Mutating a minibinder against a bacterial glutaredoxin

A phenylalanine in a loop, flanked by histidine and leucine, marked the site studied on this glutaredoxin family protein from a Gammaproteobacteria bacterium. Every structure and binding outcome below was computed, and none was measured.

Target sequence: MTGRPERVVLTLYYREGCHLCQDMLQALRGLQSYPQLDIRPVDIDRDPVLRRRWDEWVPVLCSAAGEEICHHFLDPQALARHLAGRPPAG

Starting binder, 89 residues: NSVMERILRAFEARLARKGGRYSADEKRMARLLEFYFMAEAHLERIERNYDGADEETKRQLEEQRAIYERMRAYFEGKILELWEKIEAQ

Co-folded model of the target and the binder:
């Protein structure tokens, strides 16, 4: 990992047929300011635990540590603050 | 936007009179208003900070502004539609 550009993994919890989910993913992919982002979509309907946890909240953008950055709509300031001043792991 | 502010005040008064068990439409309205005014606040922040920013920051603020403007317009439309429904109840 040390010889590669610094990549930031974010999880996008989503559901098939969800227009807001499609909108958030499209907005994330359209960002020009953050080429380091690696967006990993996760379908909540494939895991009953995730479905129960996120059913009313999708789409949810989370950090690798599981902290919610935003839900329902991309909040670009919340994303920018997360990336600029990432909290300690925990 | 004075229309959204009037709707917010009228909605808050409605909830205060009910004192508790909010309908699904009322719960959705509260969330729409929260997102609308959050987007509005960010657009005001961007406006305040734009002229003094360096060129890289200006480009980031322009990208943020486009997203918050779309968000604000989306929620305004949904709020107007839902408020009409709530008032008819």

At the start, the binder's third helix lay along target Phe73 to Gln77 and reached Leu31 to Ser33, while its second helix met target Gln77. Each variant carried one binder mutation and was compared with the baseline, the best design up to that point.

Arg45→Ser, in the second helix, gave a large predicted loss. The arginine had only grazed target Gln77, yet the variant could not be placed reliably on the target. So light a contact did not explain the size of the effect.

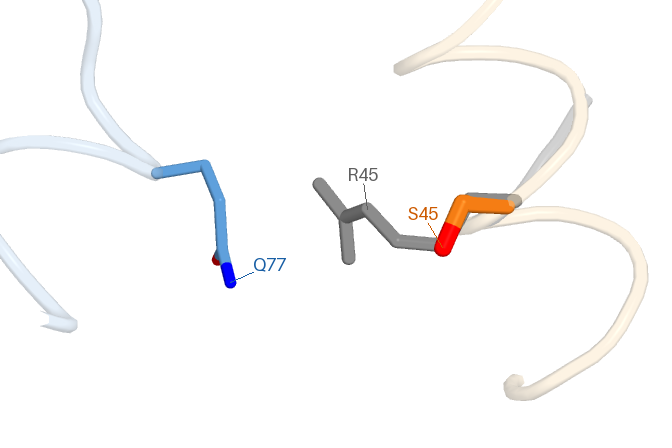
Arg45→Ser overlaid on the baseline pose near target Gln77, with the old side chain gray, the new one orange and target residues blue. Each close-up shows one of several predicted models, with close polar atoms joined by dashes; the text goes by what most predictions agree on, which may be fewer bonds.

Glu63→Ser, in the third helix, was strongly disfavored by the calculation. The glutamate had rested against target Leu31 and hydrogen bonded to Ser33 and the backbone of Gln32 and Ser33. The variant's pose was uncertain, perhaps because serine was too short to reach these partners.

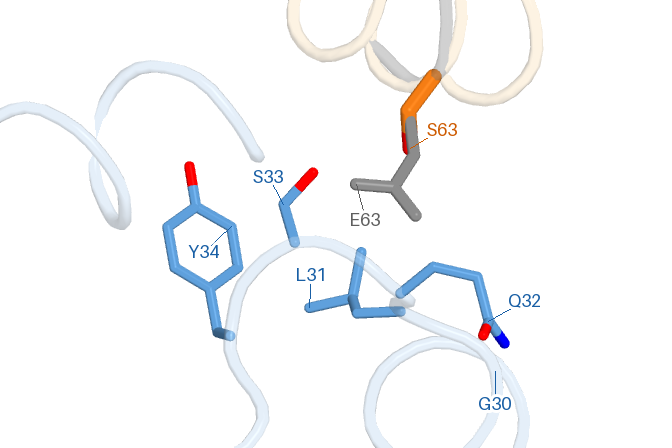
Glu63→Ser overlaid on the baseline pose near target Leu31, Gln32 and Ser33.

Tyr68→Trp, also in the third helix, decreased predicted affinity. The tyrosine had lain against target Asp75 and Pro76, hydrogen bonding to Asp75 and the Gln77 backbone. No dependable pose emerged with tryptophan, whose bulkier ring lacks the hydroxyl that probably made those bonds.

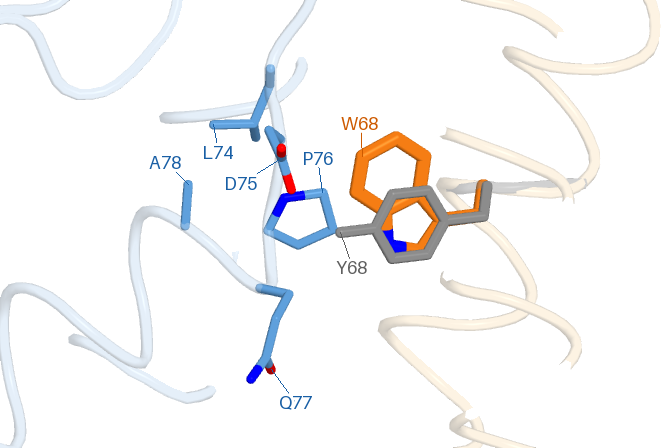
Tyr68→Trp overlaid on the baseline pose near target Asp75, Pro76 and Gln77.

Gln64→Leu, one helical turn earlier, was predicted to destabilize the complex severely. Glutamine had contacted target Pro76 and hydrogen bonded to Gln77, whereas the leucine variant had no well-defined placement. A branched, wholly nonpolar side chain may have been a poor match for this partly polar spot.

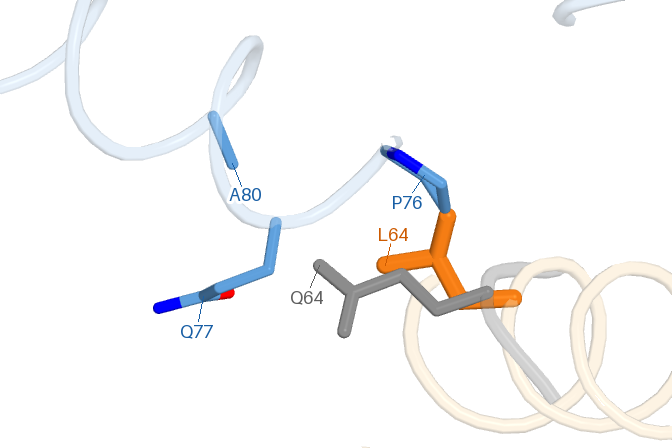
Gln64→Leu overlaid on the baseline pose near target Pro76 and Gln77.

His42→Asn, in the second helix, brought a large predicted gain. Histidine had pressed against target Gln77, which the smaller asparagine only brushed, and binder Phe35 now met target Phe73. Removing the ring may have let the helix settle more comfortably. This variant became the baseline.

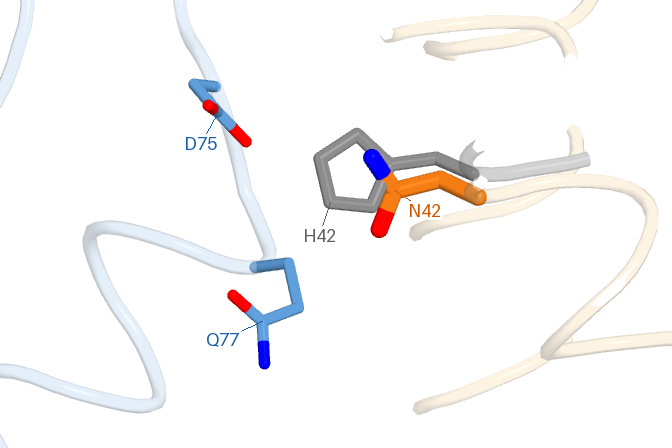
His42→Asn near target Asp75 and Gln77.

Glu63→Val was expected to hurt binding badly. In the new baseline, the glutamate touched target Leu31 and Gln32 and retained its hydrogen bonds to Gln32 and Ser33. Valine's side chain cannot form such bonds, a plausible reason why the complex was left unresolved.

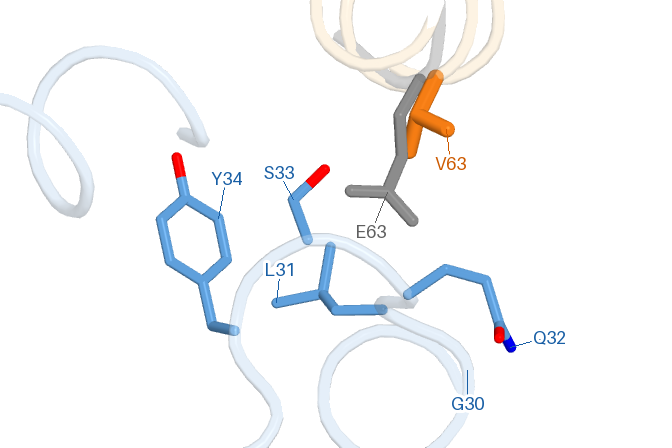
Glu63→Val overlaid on the baseline pose near target Leu31, Gln32 and Ser33.

Met71→Glu, in the third helix, sharply decreased predicted affinity. Methionine had made only glancing contact with target Phe73 and Leu74, and the variant found no convincing pose. Bringing a charge up to these hydrophobic residues probably cost more than losing the contact itself.

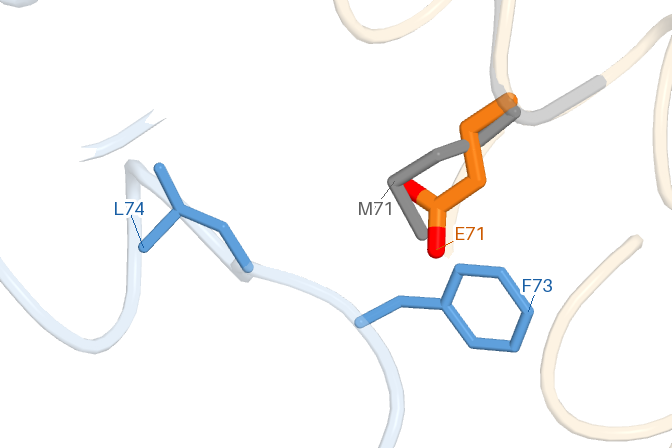
Met71→Glu overlaid on the baseline pose near target Phe73 and Leu74.

Arg45→Ser, tried on the baseline containing Asn42, again produced a large predicted loss. Here the arginine sat more firmly against target Gln77, and with serine the binder's position was once more uncertain. Arginine's length or charge appeared to matter in both backgrounds.

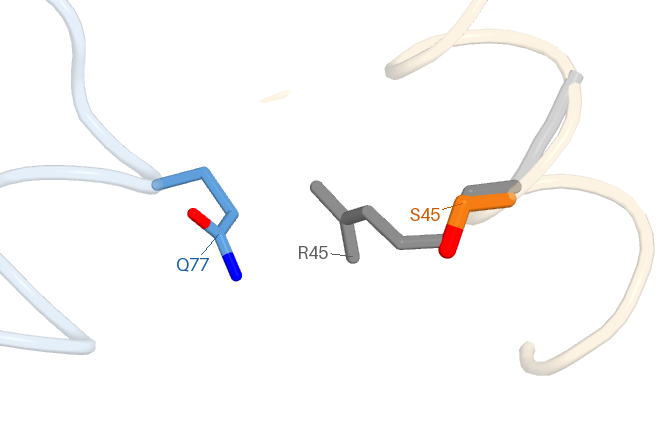
Arg45→Ser overlaid on the Asn42 baseline pose near target Gln77.

Ile67→Val, in the third helix, was heavily disfavored by the calculation. Isoleucine had leaned on target Pro76, and the variant, though just one methylene smaller, lacked a reliable pose. That extra reach may have been needed for a close fit against the proline ring.

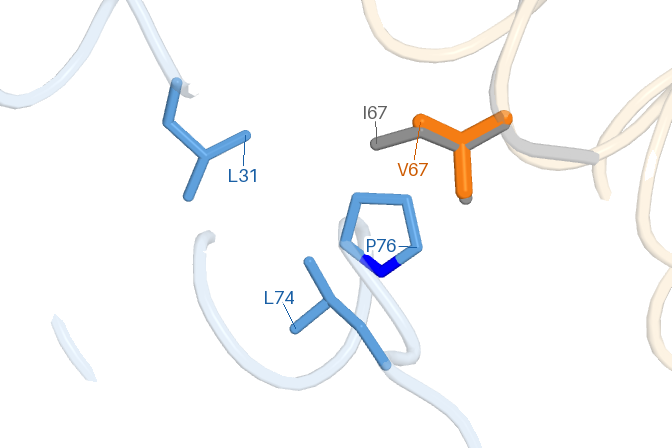
Ile67→Val overlaid on the baseline pose near target Leu31, Leu74 and Pro76.

Glu63→Arg was predicted to destabilize the complex greatly. It replaced the partner of target Leu31, Gln32 and Ser33 with a long hydrogen-bond donor, and no clear binding mode remained. Together with the serine and valine results, this suggested that the pose relied on an acceptor with glutamate's reach.

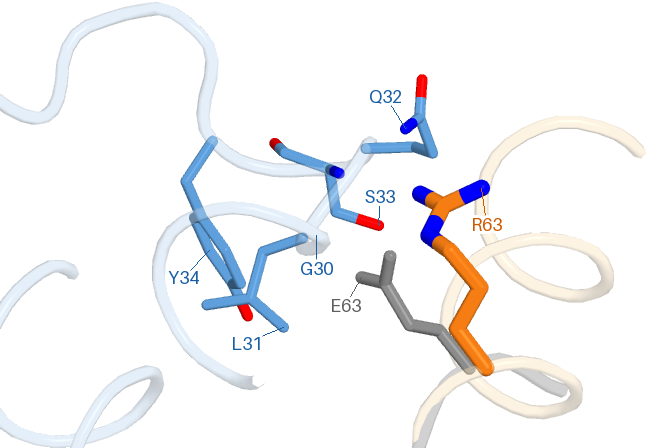
Glu63→Arg overlaid on the baseline pose near target Leu31, Gln32 and Ser33.

Phe35→Ser, in the second helix, increased predicted affinity. The phenylalanine's contact with target Phe73 gave way to a hydrogen bond from serine to target His71, on a strand, and the binder shifted. Binder Arg28 and Arg31 came to rest on target Trp57, and Arg31 formed a salt bridge with target Glu68. Meanwhile, binder Glu63 lost its contact with target Leu31 and its bonds to the Gln32 and Ser33 backbone. The smaller side chain seemed to allow a pose whose new contacts outweighed those given up. Ser35 was carried forward with Asn42.

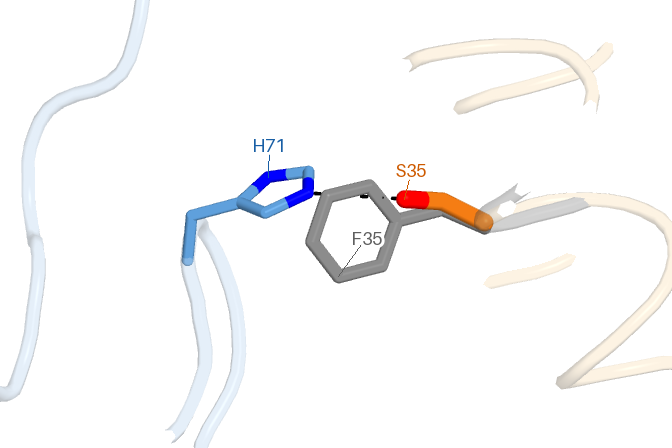
Phe35→Ser near target His71, with the previous binder overlaid on the new pose.

With Tyr68→Asn, the predicted loss was large. Tyrosine had spanned target Asp75, Pro76 and Gln77 while keeping its hydrogen bonds, and the asparagine variant could not be positioned with confidence. Since tryptophan had also been disfavored, neither polarity nor aromaticity alone seemed sufficient, and the position probably needed a ring tipped with a hydroxyl.

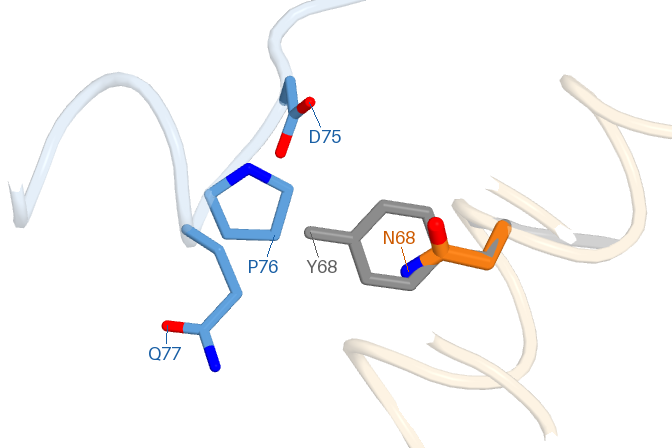
Tyr68→Asn overlaid on the baseline pose near target Asp75, Pro76 and Gln77.

Arg31→Ile, in the second helix, was expected to hurt binding considerably. Arginine had both lain against target Trp57 and paired with Glu68. Isoleucine offered nonpolar surface but neither the length nor the charge, which may explain why the variant had no settled pose.

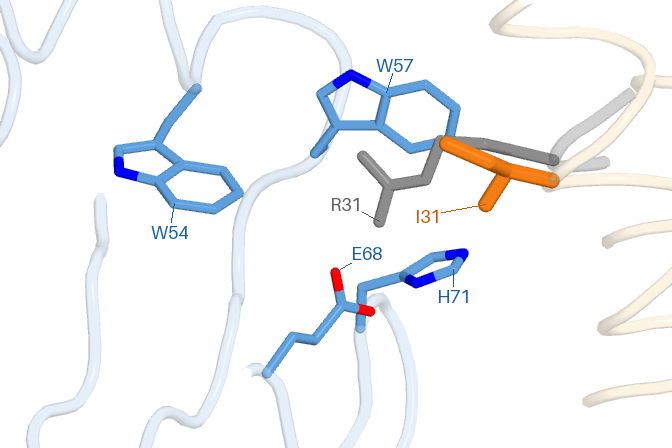
Arg31→Ile near target Trp57, Glu68 and His71.

Tyr74→Phe, in the third helix, was favored by the calculation. Both rings nestled against target Leu20, His72 and Phe73, but tyrosine's hydrogen bond to His72 disappeared. That bond may not have repaid the cost of drawing a hydroxyl out of water into a largely hydrophobic patch. Phe74 joined the baseline.

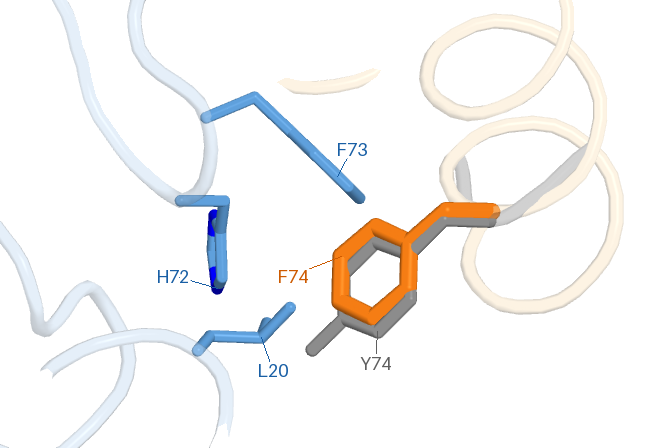
Tyr74→Phe near target Leu20, His72 and Phe73.

Arg31→Gln caused a steep decrease in predicted affinity. The variant's placement was unreliable, and neutral glutamine could not reproduce the salt bridge to target Glu68. With polar and nonpolar replacements both disfavored, a long, positively charged side chain looked important beside target Trp57 and Glu68.

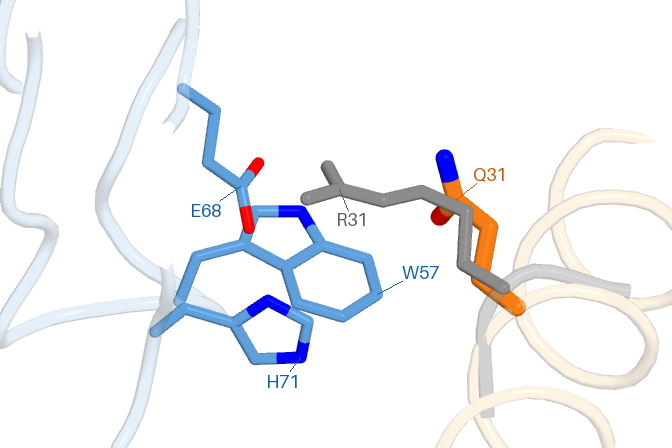
Arg31→Gln near target Trp57, Glu68 and His71.

Phe74→Leu resulted in a predicted loss. Leucine still touched target His72 and Phe73 but no longer reached Leu20. Binder Phe75 also lost contact with target Phe73, and a new contact between binder Lys78 and target His72 apparently did not compensate. The patch seemed to need the full span of an aromatic ring.

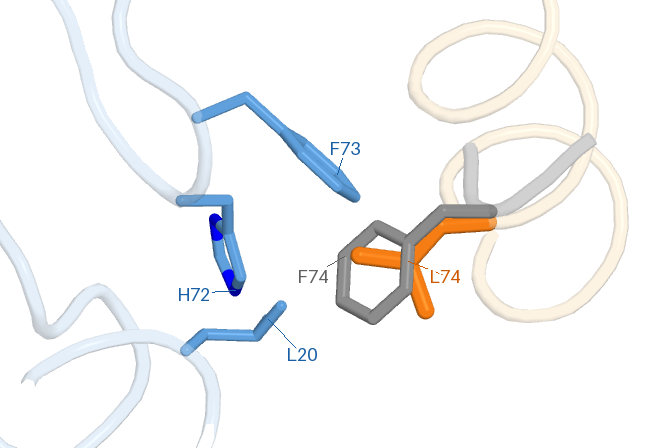
Phe74→Leu near target Leu20, His72 and Phe73.

Gln64→His left predicted affinity about the same. Histidine lay against target Pro76 as glutamine had, although binder Tyr68 lost its close packing with target Gln77. Glutamine's own hydrogen bond to Gln77 was already absent from this baseline. The position appeared to tolerate another polar residue, though leucine had been tested in a different pose. Gln64 was retained.

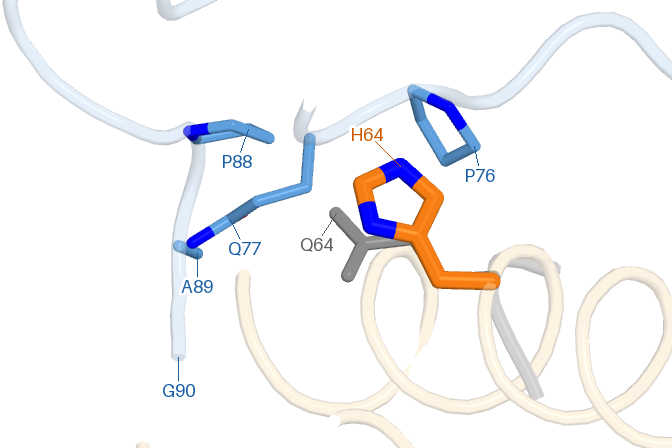
Gln64→His near target Pro76 and Gln77.

Glu76→Gln, in the third helix, made no appreciable difference to predicted binding. Neither side chain kept up any contact with the target, so the charge there probably mattered little. The baseline was unchanged.

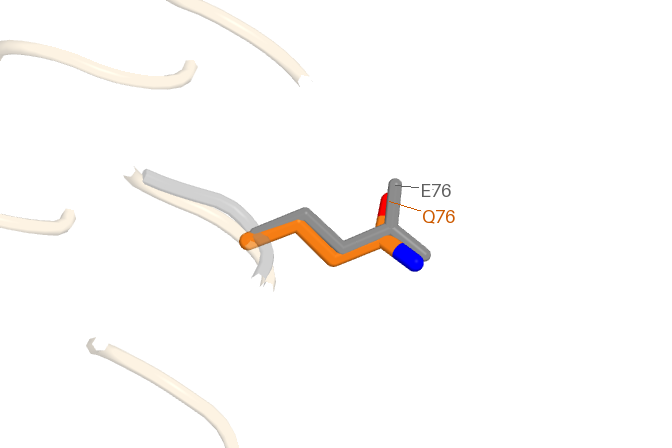
Glu76→Gln, with no target residue near enough to be drawn.

The best design overall combined His42→Asn, Phe35→Ser and Tyr74→Phe. It showed a large predicted gain over the starting binder, and its interface was modelled with confidence.

Final binder sequence: NSVMERILRAFEARLARKGGRYSADEKRMARLLESYFMAEANLERIERNYDGADEETKRQLEEQRAIYERMRAFFEGKILELWEKIEAQ

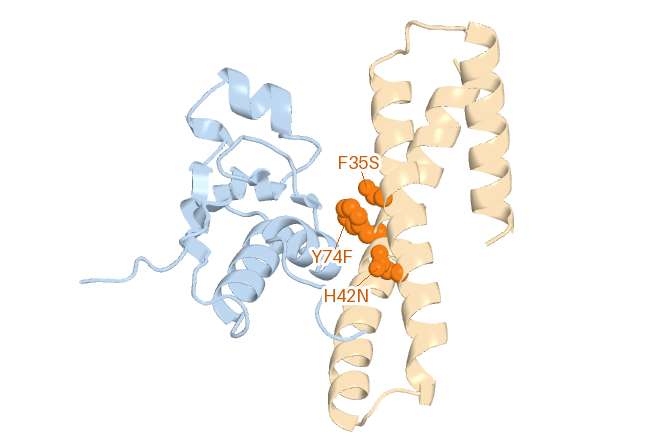
The final complex, with the target pale blue, the binder pale orange and the side chains that differ from the start as orange spheres.

The predictions favored a binder that covered target Phe73 and its neighbors with hydrophobic side chains. Binder position 74 did best as phenylalanine, reaching target Leu20 and His72 without a hydroxyl, and binder Arg70, Met71 and Phe75 also gathered around target Phe73. Along target Asp75 to Gln77, the calculation preferred tyrosine at binder position 68, isoleucine at 67, polar glutamine or histidine at 64, and arginine at 45.

On the binder's second helix, the predictions favored small polar residues at 35 and 42, with Ser35 hydrogen bonded to target His71. They also called for arginine at 31 to join target Trp57 and Glu68, supported by binder Arg28 and Leu32 on the tryptophan. Binder Glu63 was sensitive to replacement in the earlier pose but was not part of the final interface. Changes that the predictions argued against were rings at binder positions 35 and 42, a negative charge at 71, shorter side chains at 45, 67 or 74, leucine at 64, and replacement of Tyr68 or Arg31.